# A nanobody against a DUF3368 domain protein

The target is a DUF3368 domain-containing protein from Methanosarcinales.

Target sequence: MTIFAIDTCSLIALYYSGYLGIINKNADIVITKKIISELEDISAFTDDDGRAAEDVLRLLSGITIIETMPQSSGEEELIEVARQNKCDFIVSDDIRAIPKFKTVNSAIIFSSHLLYYMYRTGIISKEEGLVALEKMRIKRSWKENVIYIAGIQLFKSYELL

Starting nanobody, numbered sequentially along the chain: QVQLQESGGGLVQAGGSLRLSCATSTHPSDLYAVAWFRQAPGKEREFVAVLIIDDGSTDYANSVKNRFTISRDNAKNTVYLQMNSLKPEDTAVYYCAATQDFLAVKHPIFYVNWGQGTQVTVSS

Structure prediction before any mutation:
């Protein structure tokens, strides 16, 4: 199965899409200890993201945790996962992190690209993917943001083929 | 929608050369990347080469490094694949594809604009 190394913010976005559980069933999600720690820190808050992080931790209990040398951030740990060739894709919605990921050979994608991947591999329908993307946009309060726009362009450009 | 058309395929003996062309319906500066993929019978499409339009940088599959060169002619809205030292294992249908997306430019699933392909056959 395809292996996705997913950062904290993208896990929460995919949870809001309603499809994180289906993705976990149909692909290999891998994370690091720092990403677990980041989710635990977020889950201490009583807002929507705190509840989402708590649910993500529960939904992903028992998934593969990739061991890395300790790093200062989850992003740096994902770069190390990619250097070890332990994922096919890095999934990160942090646009500022993209230059760091250019130093590794793994493909970096947005959470919206992962939804499109699920559509193209027959796991979800086009309409399910578009609804999921809209749920992420609303819950993340995305306004004209590149993650949403990239996803919409992919879904709409691949219409008949 | 970007329209793509490949040409230049054909039959060539091992050790020979071919140049493939990919004409685009829009100016290359409207795109982020143009790439070549290939598909042999019974196999999945595989990455061959990519050209990043903005900075001209290129990358290649390991199997074709130092033999193939991707380039462009801005005046003609055309991207080329020069293929030298051809081997029988290079036999495939070659496709050009274009994307405005700046991520995952080596993976065919994220390309939505494709040419129809041109056959390259390398005889031993």
């Amino acid at each position: 199965m395809t292996i996705f190394a997913i950062d904290t913010c993208s896990l929460i976005a995919l949870y809001y899409s309603g499809y994180l559980g289906i993705i976990n069933k149909n692909a290999d999600i891998v994370i690091t200890k720092k990403i677990i720690s980041e989710l635990e820190d977020i889950s201490a808050f009583t807002d929507d993201d705190g509840r989402a992080a708590e649910d993500v931790l529960r939904l992903l209990s028992g998934i593969t945790i990739i061991e890395t040398m300790p790093q200062s951030s989850g992003e740096e740990e994902l770069i190390e996962v990619a250097r070890q060739n332990k994922c096919d894709f890095i999934v990160s919605d942090d646009i500022r992190a993209i230059p760091k990921f250019k130093t590794v050979n793994s493909a970096i994608i947005f959470s919206s690209h992962l939804l499109y991947y699920m559509y193209r591999t027959g796991i979800i329908s086009k309409e399910e993917g578009l609804v999921a993307l809209e749920k992420m946009r609303i819950k993340r309060s995305w306004k004209e943001n590149v993650i949403y726009i990239a996803g919409i362009q992919l879904f709409k450009s691949y219409e008949l083929l | 929608q970007v329209q793509l058309q490949e040409s230049g395929g054909g039959l060539v003996q091992a050790g020979g050369s071919l140049r493939l062309s990919c004409a685009t319906s829009t100016h290359p500066s409207d795109l982020y990347a143009v790439a070549w993929f290939r598909q042999a019978p019974g196999k999945e499409r595989e990455f061959v080469a990519v050209l990043i339009i903005d900075d001209g940088s290129t990358d290649y599959a390991n199997s074709v490094k130092n033999r193939f060169t991707i380039s462009r002619d801005n005046a003609k809205n055309t991207v080329y694949l020069q293929m030298n030292s051809l081997k029988p294992e290079d036999t495939a249908v070659y496709y050009c594809a274009a994307t405005q997306d700046f991520l995952a430019v080596k993976h065919p699933i994220f390309y939505v604009n494709w040419g129809q392909g041109t056959q390259v056959t390398v005889s031993s």

All structures and changes in binding described here are a computer model's predictions, not measurements.

## CDR3 and CDR1

The first mutant carries H107R in the nanobody's CDR3, and predicted binding is essentially unchanged. H107 rests against target F89. The longer arginine keeps that contact, reaches target A107 and forms a hydrogen bond with the backbone of target D88. These additions bring no clear benefit, so the starting design remains the parent, the design on which the next change is made.

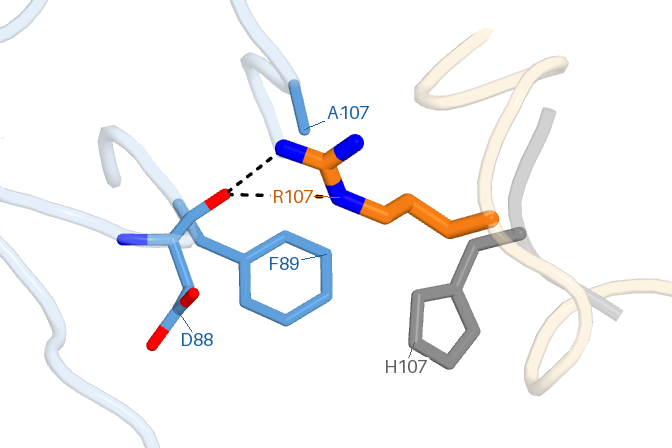
H107R beside target D88, F89 and A107, with the old side chain in gray, the new one in orange and target residues in blue. In every panel, a dashed line is a polar contact in that particular model; the text goes by what most predictions agree on, which may be fewer bonds.

With L31F/V112P, predicted affinity increases. Position 31, in CDR1, has no lasting contact with the target as either leucine or phenylalanine. In CDR3, V112 lies against target S157 and Y158, whereas proline lies against L154 and S157. Proline restricts the backbone and may help hold the loop in a suitable shape, but the pair does not reveal which change is responsible. This mutant becomes the parent.

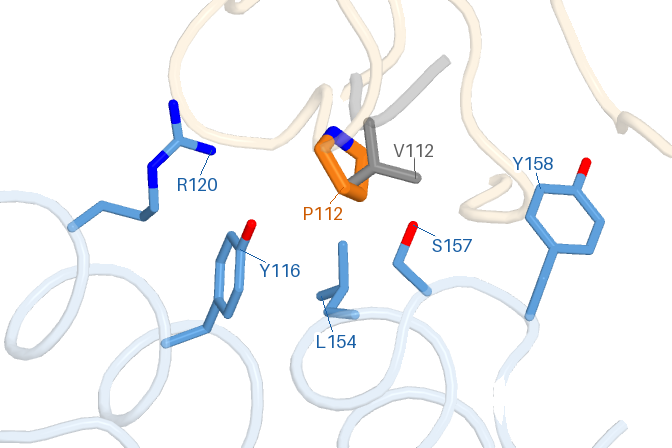
V112P with target L154, S157 and Y158, along with Y116 and R120.

D30S, in CDR1, leaves predicted binding about the same. Neither aspartate nor serine engages the target consistently, so removing the charge probably matters little to the interface. The parent keeps D30.

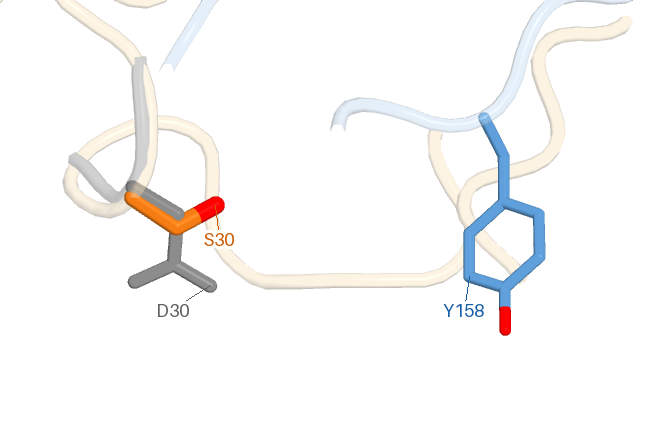
D30S near target Y158.

The CDR3 change L103K sharply reduces predicted binding. L103 nestles among target I98, I108, I109, F110 and H113, a largely nonpolar group. Lysine still meets F110 and H113 and hydrogen-bonds to the backbone of I108, but it loses I98 and I109. Elsewhere, binder F110 leaves target Y117, and binder P112 trades L154 for Y158. One hydrogen bond is probably poor compensation for placing a charge among hydrophobic side chains. Leucine stays.

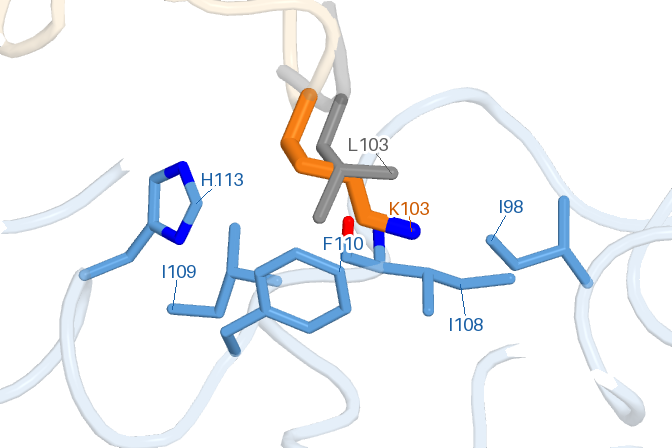
L103K among target I98, I108, I109, F110 and H113.

## The patch around target Y158 and L161

Predicted binding is improved by N113F, at the end of CDR3. The asparagine only grazes target S157 and Y158, while phenylalanine sits firmly against both and extends to L161. Binder V2, F31 and Q100 now also meet L161, although P112 loses L154. The ring appears to complete a nonpolar cluster that brings the framework, CDR1 and CDR3 together around one target leucine. The change is carried forward.

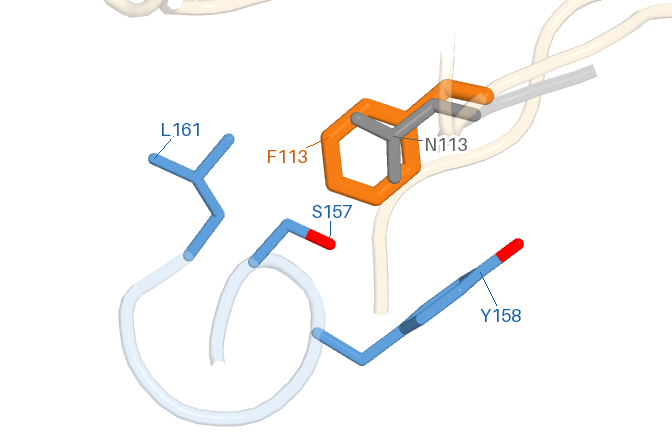
N113F with target S157, Y158 and L161.

For F102L/F113S, both in CDR3, predicted affinity decreases greatly. Binder F102 lies against target F110 and V146, but leucine finds no stable partner. Serine at 113 only brushes target Y158. Binder V2 and F31 also lose L161, and P112 loses a backbone hydrogen bond to Y158. Each change removes an aromatic ring along with its contacts, so either could contribute. The parent is retained.

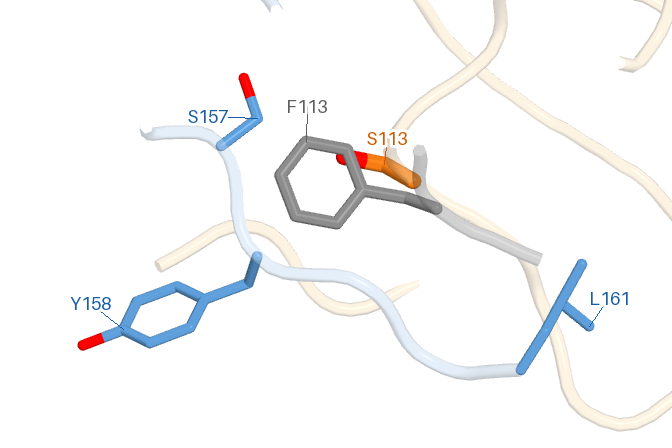
F113S beside target S157, Y158 and L161.

## CDR3 around target H113 and R120

The next mutant, D101S, has increased predicted affinity. Binder D101 hydrogen-bonds to target H113 and presses against both H113 and L154. Serine preserves the hydrogen bond with a smaller, neutral side chain. Around it, binder Q100 gains target Q153 and P112 regains L154. A plausible reading is that this spot suits a polar group but has little room, and that a charge beside L154 is costly. This mutant is the new parent.

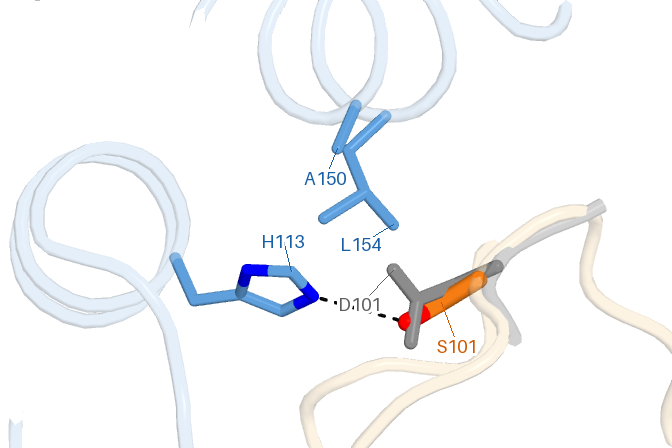
D101S with target H113, A150 and L154.

Y111F leaves predicted binding effectively unchanged. Binder residue 111 hydrogen-bonds to target R120 through its backbone, which phenylalanine does just as tyrosine does. The hydroxyl therefore seems dispensable for this interface. The parent keeps Y111.

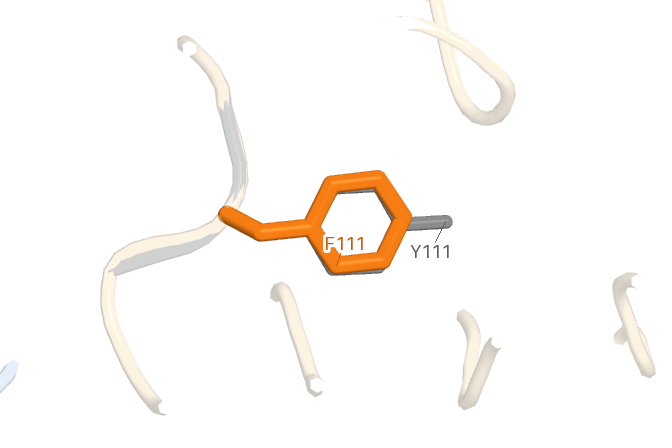
Y111F, with no target residue near enough to be drawn.

D30N/S101K brings a large decrease in predicted affinity. In the parent, binder D30 now touches target L161, and S101 holds its hydrogen bond to target H113. The mutant cannot be placed on the target reliably, so its contacts cannot be read. A long, charged lysine in place of serine is the more drastic change and the likelier cause, though this pair does not isolate it. Neither change is kept.

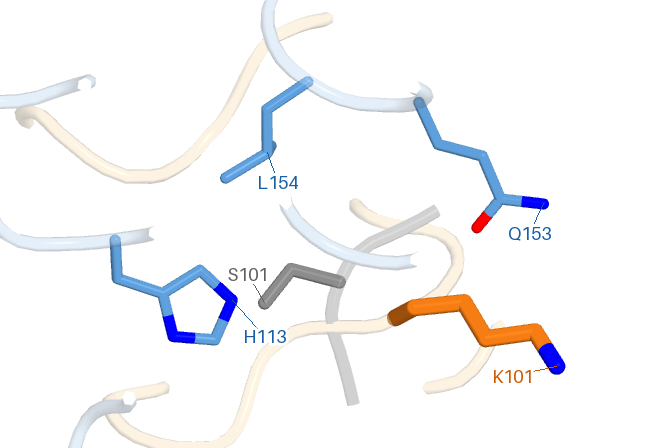
S101K near target H113, Q153 and L154.

With L103F, predicted binding is strongly reduced. The ring keeps the leucine's contacts with target I98, F110 and H113, and exchanges I109 for I108. Nearby, binder S101 loses its hydrogen bond to H113 and touches L154 instead, while Q100 loses Q153. Taken with the lysine mutant, this suggests that the site selects for shape as well as hydrophobicity: a broad, rigid ring may displace the neighboring loop. L103 remains.

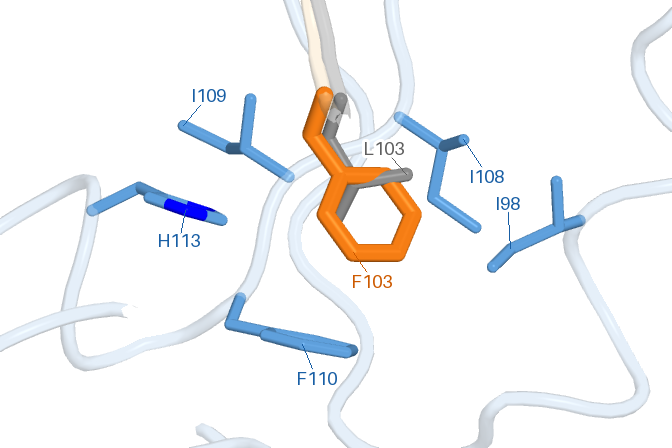
L103F among target I98, I108, I109, F110 and H113.

T99I, near the start of CDR3, reduces predicted binding. Threonine and isoleucine both merely skim target L154, so the direct contacts explain little. The neighbors do shift: binder S101 gives up its hydrogen bond to target H113 and meets L154, Q100 moves from Q153 to S157, and P112 loses L154. Binder F102 gains a backbone hydrogen bond to H113. Threonine may help set the conformation of the loop, and the parent keeps it.

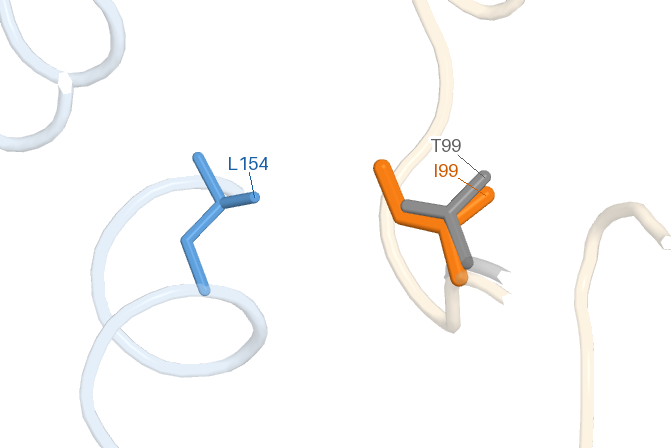
T99I beside target L154.

## The surface around target F89 and Y116

Predicted affinity decreases steeply for F31L/F110L. Binder F110, in CDR3, spreads across target F89, I109, H113, Y116 and Y117, whereas leucine reaches only H113 and Y116. In CDR1, F31 touches target L161, and leucine does not hold that contact. Binder V2 and D30 lose L161 too, Q100 loses Q153, and S101 picks up L154. Two separate patches lose contacts at once, so the cost cannot be assigned to either change. The parent stands.

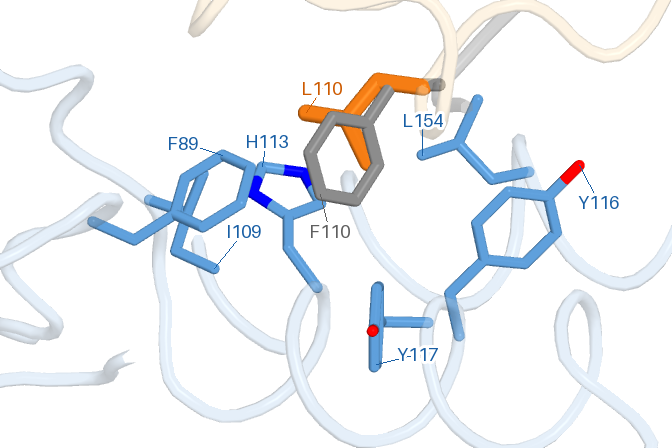
F110L with target F89, I109, H113, Y116, Y117 and L154.

F110H on its own also greatly reduces predicted binding. The parent's phenylalanine covers the aromatic-rich surface around target F89, Y116 and Y117, but with histidine the model finds no dependable arrangement of the complex. Histidine is aromatic, yet smaller and much more polar. The site seems to need a large nonpolar ring, which would fit the leucine result as well. Binder F110 is retained.

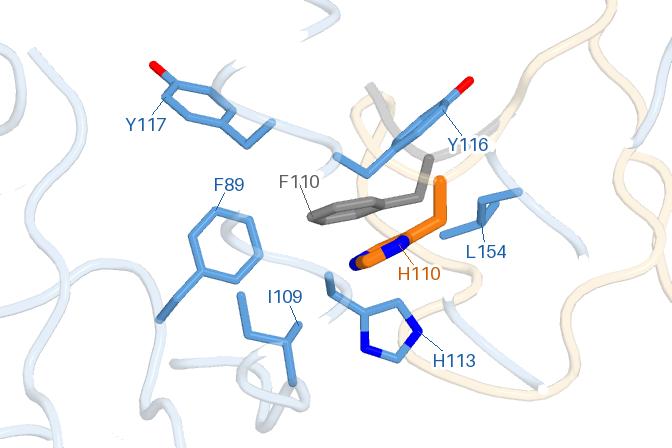
F110H with target F89, I109, H113, Y116, Y117 and L154.

## The contacts with target H113, L161 and V146

S101L causes a large reduction in predicted binding. Leucine lies against target H113 and L154, but its side chain cannot make the serine's hydrogen bond to H113. Binder L103 also loses H113 while gaining I108, and Q100 loses Q153. The added nonpolar bulk probably crowds the loop and leaves the histidine without its polar partner. Serine stays.

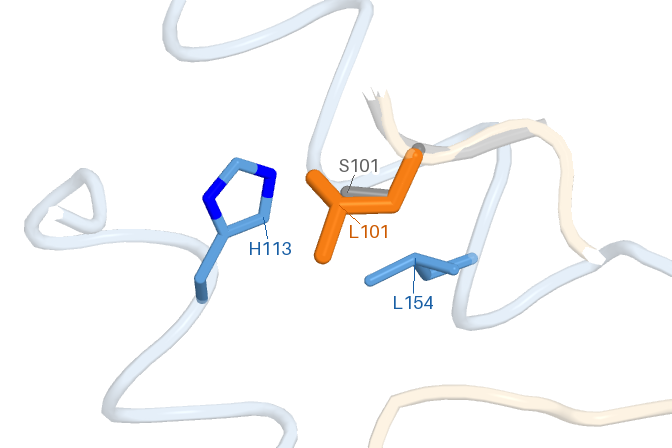
S101L beside target H113 and L154.

With F31L/S101T, predicted binding is again much reduced. Threonine has a hydroxyl, yet here it makes no hydrogen bond to target H113 and only grazes A150 and Q153. Binder L31 lacks the phenylalanine's contact with target L161, which V2, D30 and Q100 also lose. Threonine's extra methyl group may fit poorly, the cluster at L161 may depend on F31, or both. The parent is kept.

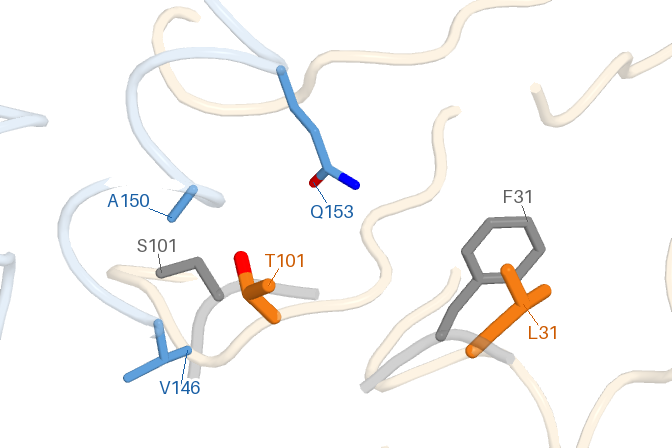
S101T and F31L, with the old binder laid onto the new pose and target V146, A150 and Q153 drawn.

D30S, tried now in a parent whose D30 touches target L161, leaves predicted binding practically unchanged. Serine makes only glancing contact with L161, and binder L103 adds target I108. Position 30 seems to lie at the rim of the cluster, where its side chain contributes little. The change is not adopted.

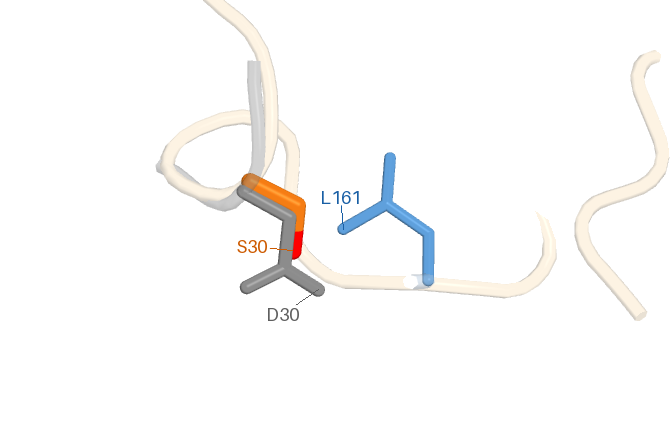
D30S next to target L161.

For D30N/F102Y, predicted binding is also about unchanged. Asparagine meets target L161 as aspartate does. Tyrosine at binder position 102 keeps the phenylalanine's contact with target F110 but loses V146, suggesting that the ring against F110 is the more useful feature. That D30N is tolerated here also points toward lysine as the problem in D30N/S101K. The parent is retained.

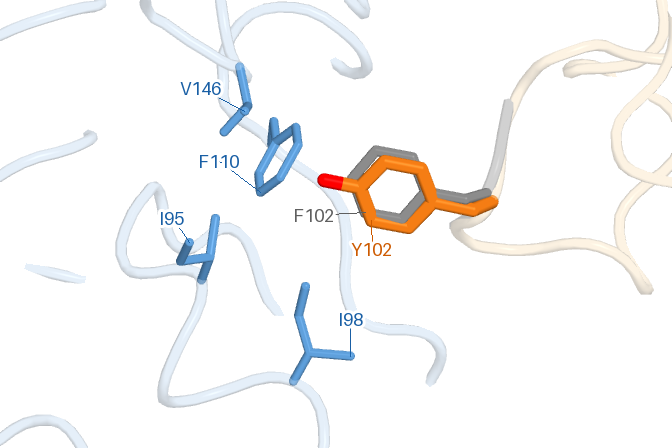
F102Y with target I95, I98, F110 and V146.

## What the target asks of a binder

The best design carries L31F/D101S/V112P/N113F. Its predicted binding is greatly improved over the starting nanobody, and its interface is modelled with confidence.

Final sequence: QVQLQESGGGLVQAGGSLRLSCATSTHPSDFYAVAWFRQAPGKEREFVAVLIIDDGSTDYANSVKNRFTISRDNAKNTVYLQMNSLKPEDTAVYYCAATQSFLAVKHPIFYPFWGQGTQVTVSS

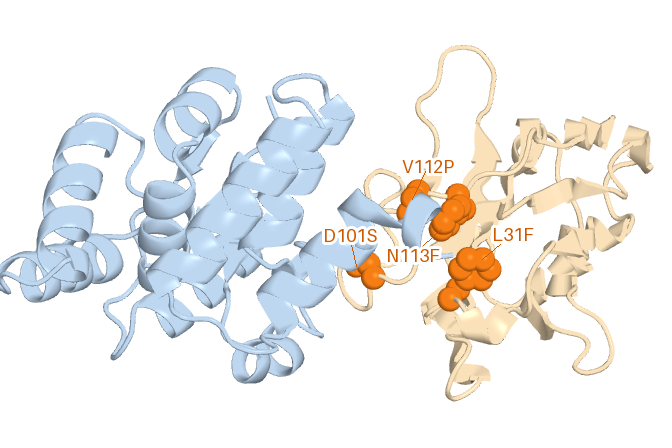
The whole final complex, with the target in pale blue, the binder in pale orange and the side chains that differ from the start as orange spheres.

The predictions favor an interface carried mainly by nonpolar side chains in CDR3. Binder position 103 suits leucine, fitted among target I98, I109, F110 and H113. Binder position 110 suits phenylalanine, spread over target F89, I109, H113, Y116 and Y117. A phenylalanine at binder position 113 covers target S157, Y158 and L161, with binder F31 and P112 alongside, although the separate contributions of those two are unresolved. Binder position 102 appears to accept phenylalanine or tyrosine against target F110.

Among polar contacts, the predictions favor a small, neutral serine at binder position 101, hydrogen-bonded to target H113, and threonine over isoleucine at 99. Binder I109 and Y111 hold target R120 through their backbones. Binder positions 30, 107 and 111 tolerate the changes tried, without a predicted gain.

The predictions argue against a charge or a bulky ring at binder position 103, a large side chain at 101, and a smaller or more polar one at 110. Pairs of changes that strip aromatic rings from the interface also fare poorly, so those rings are best kept.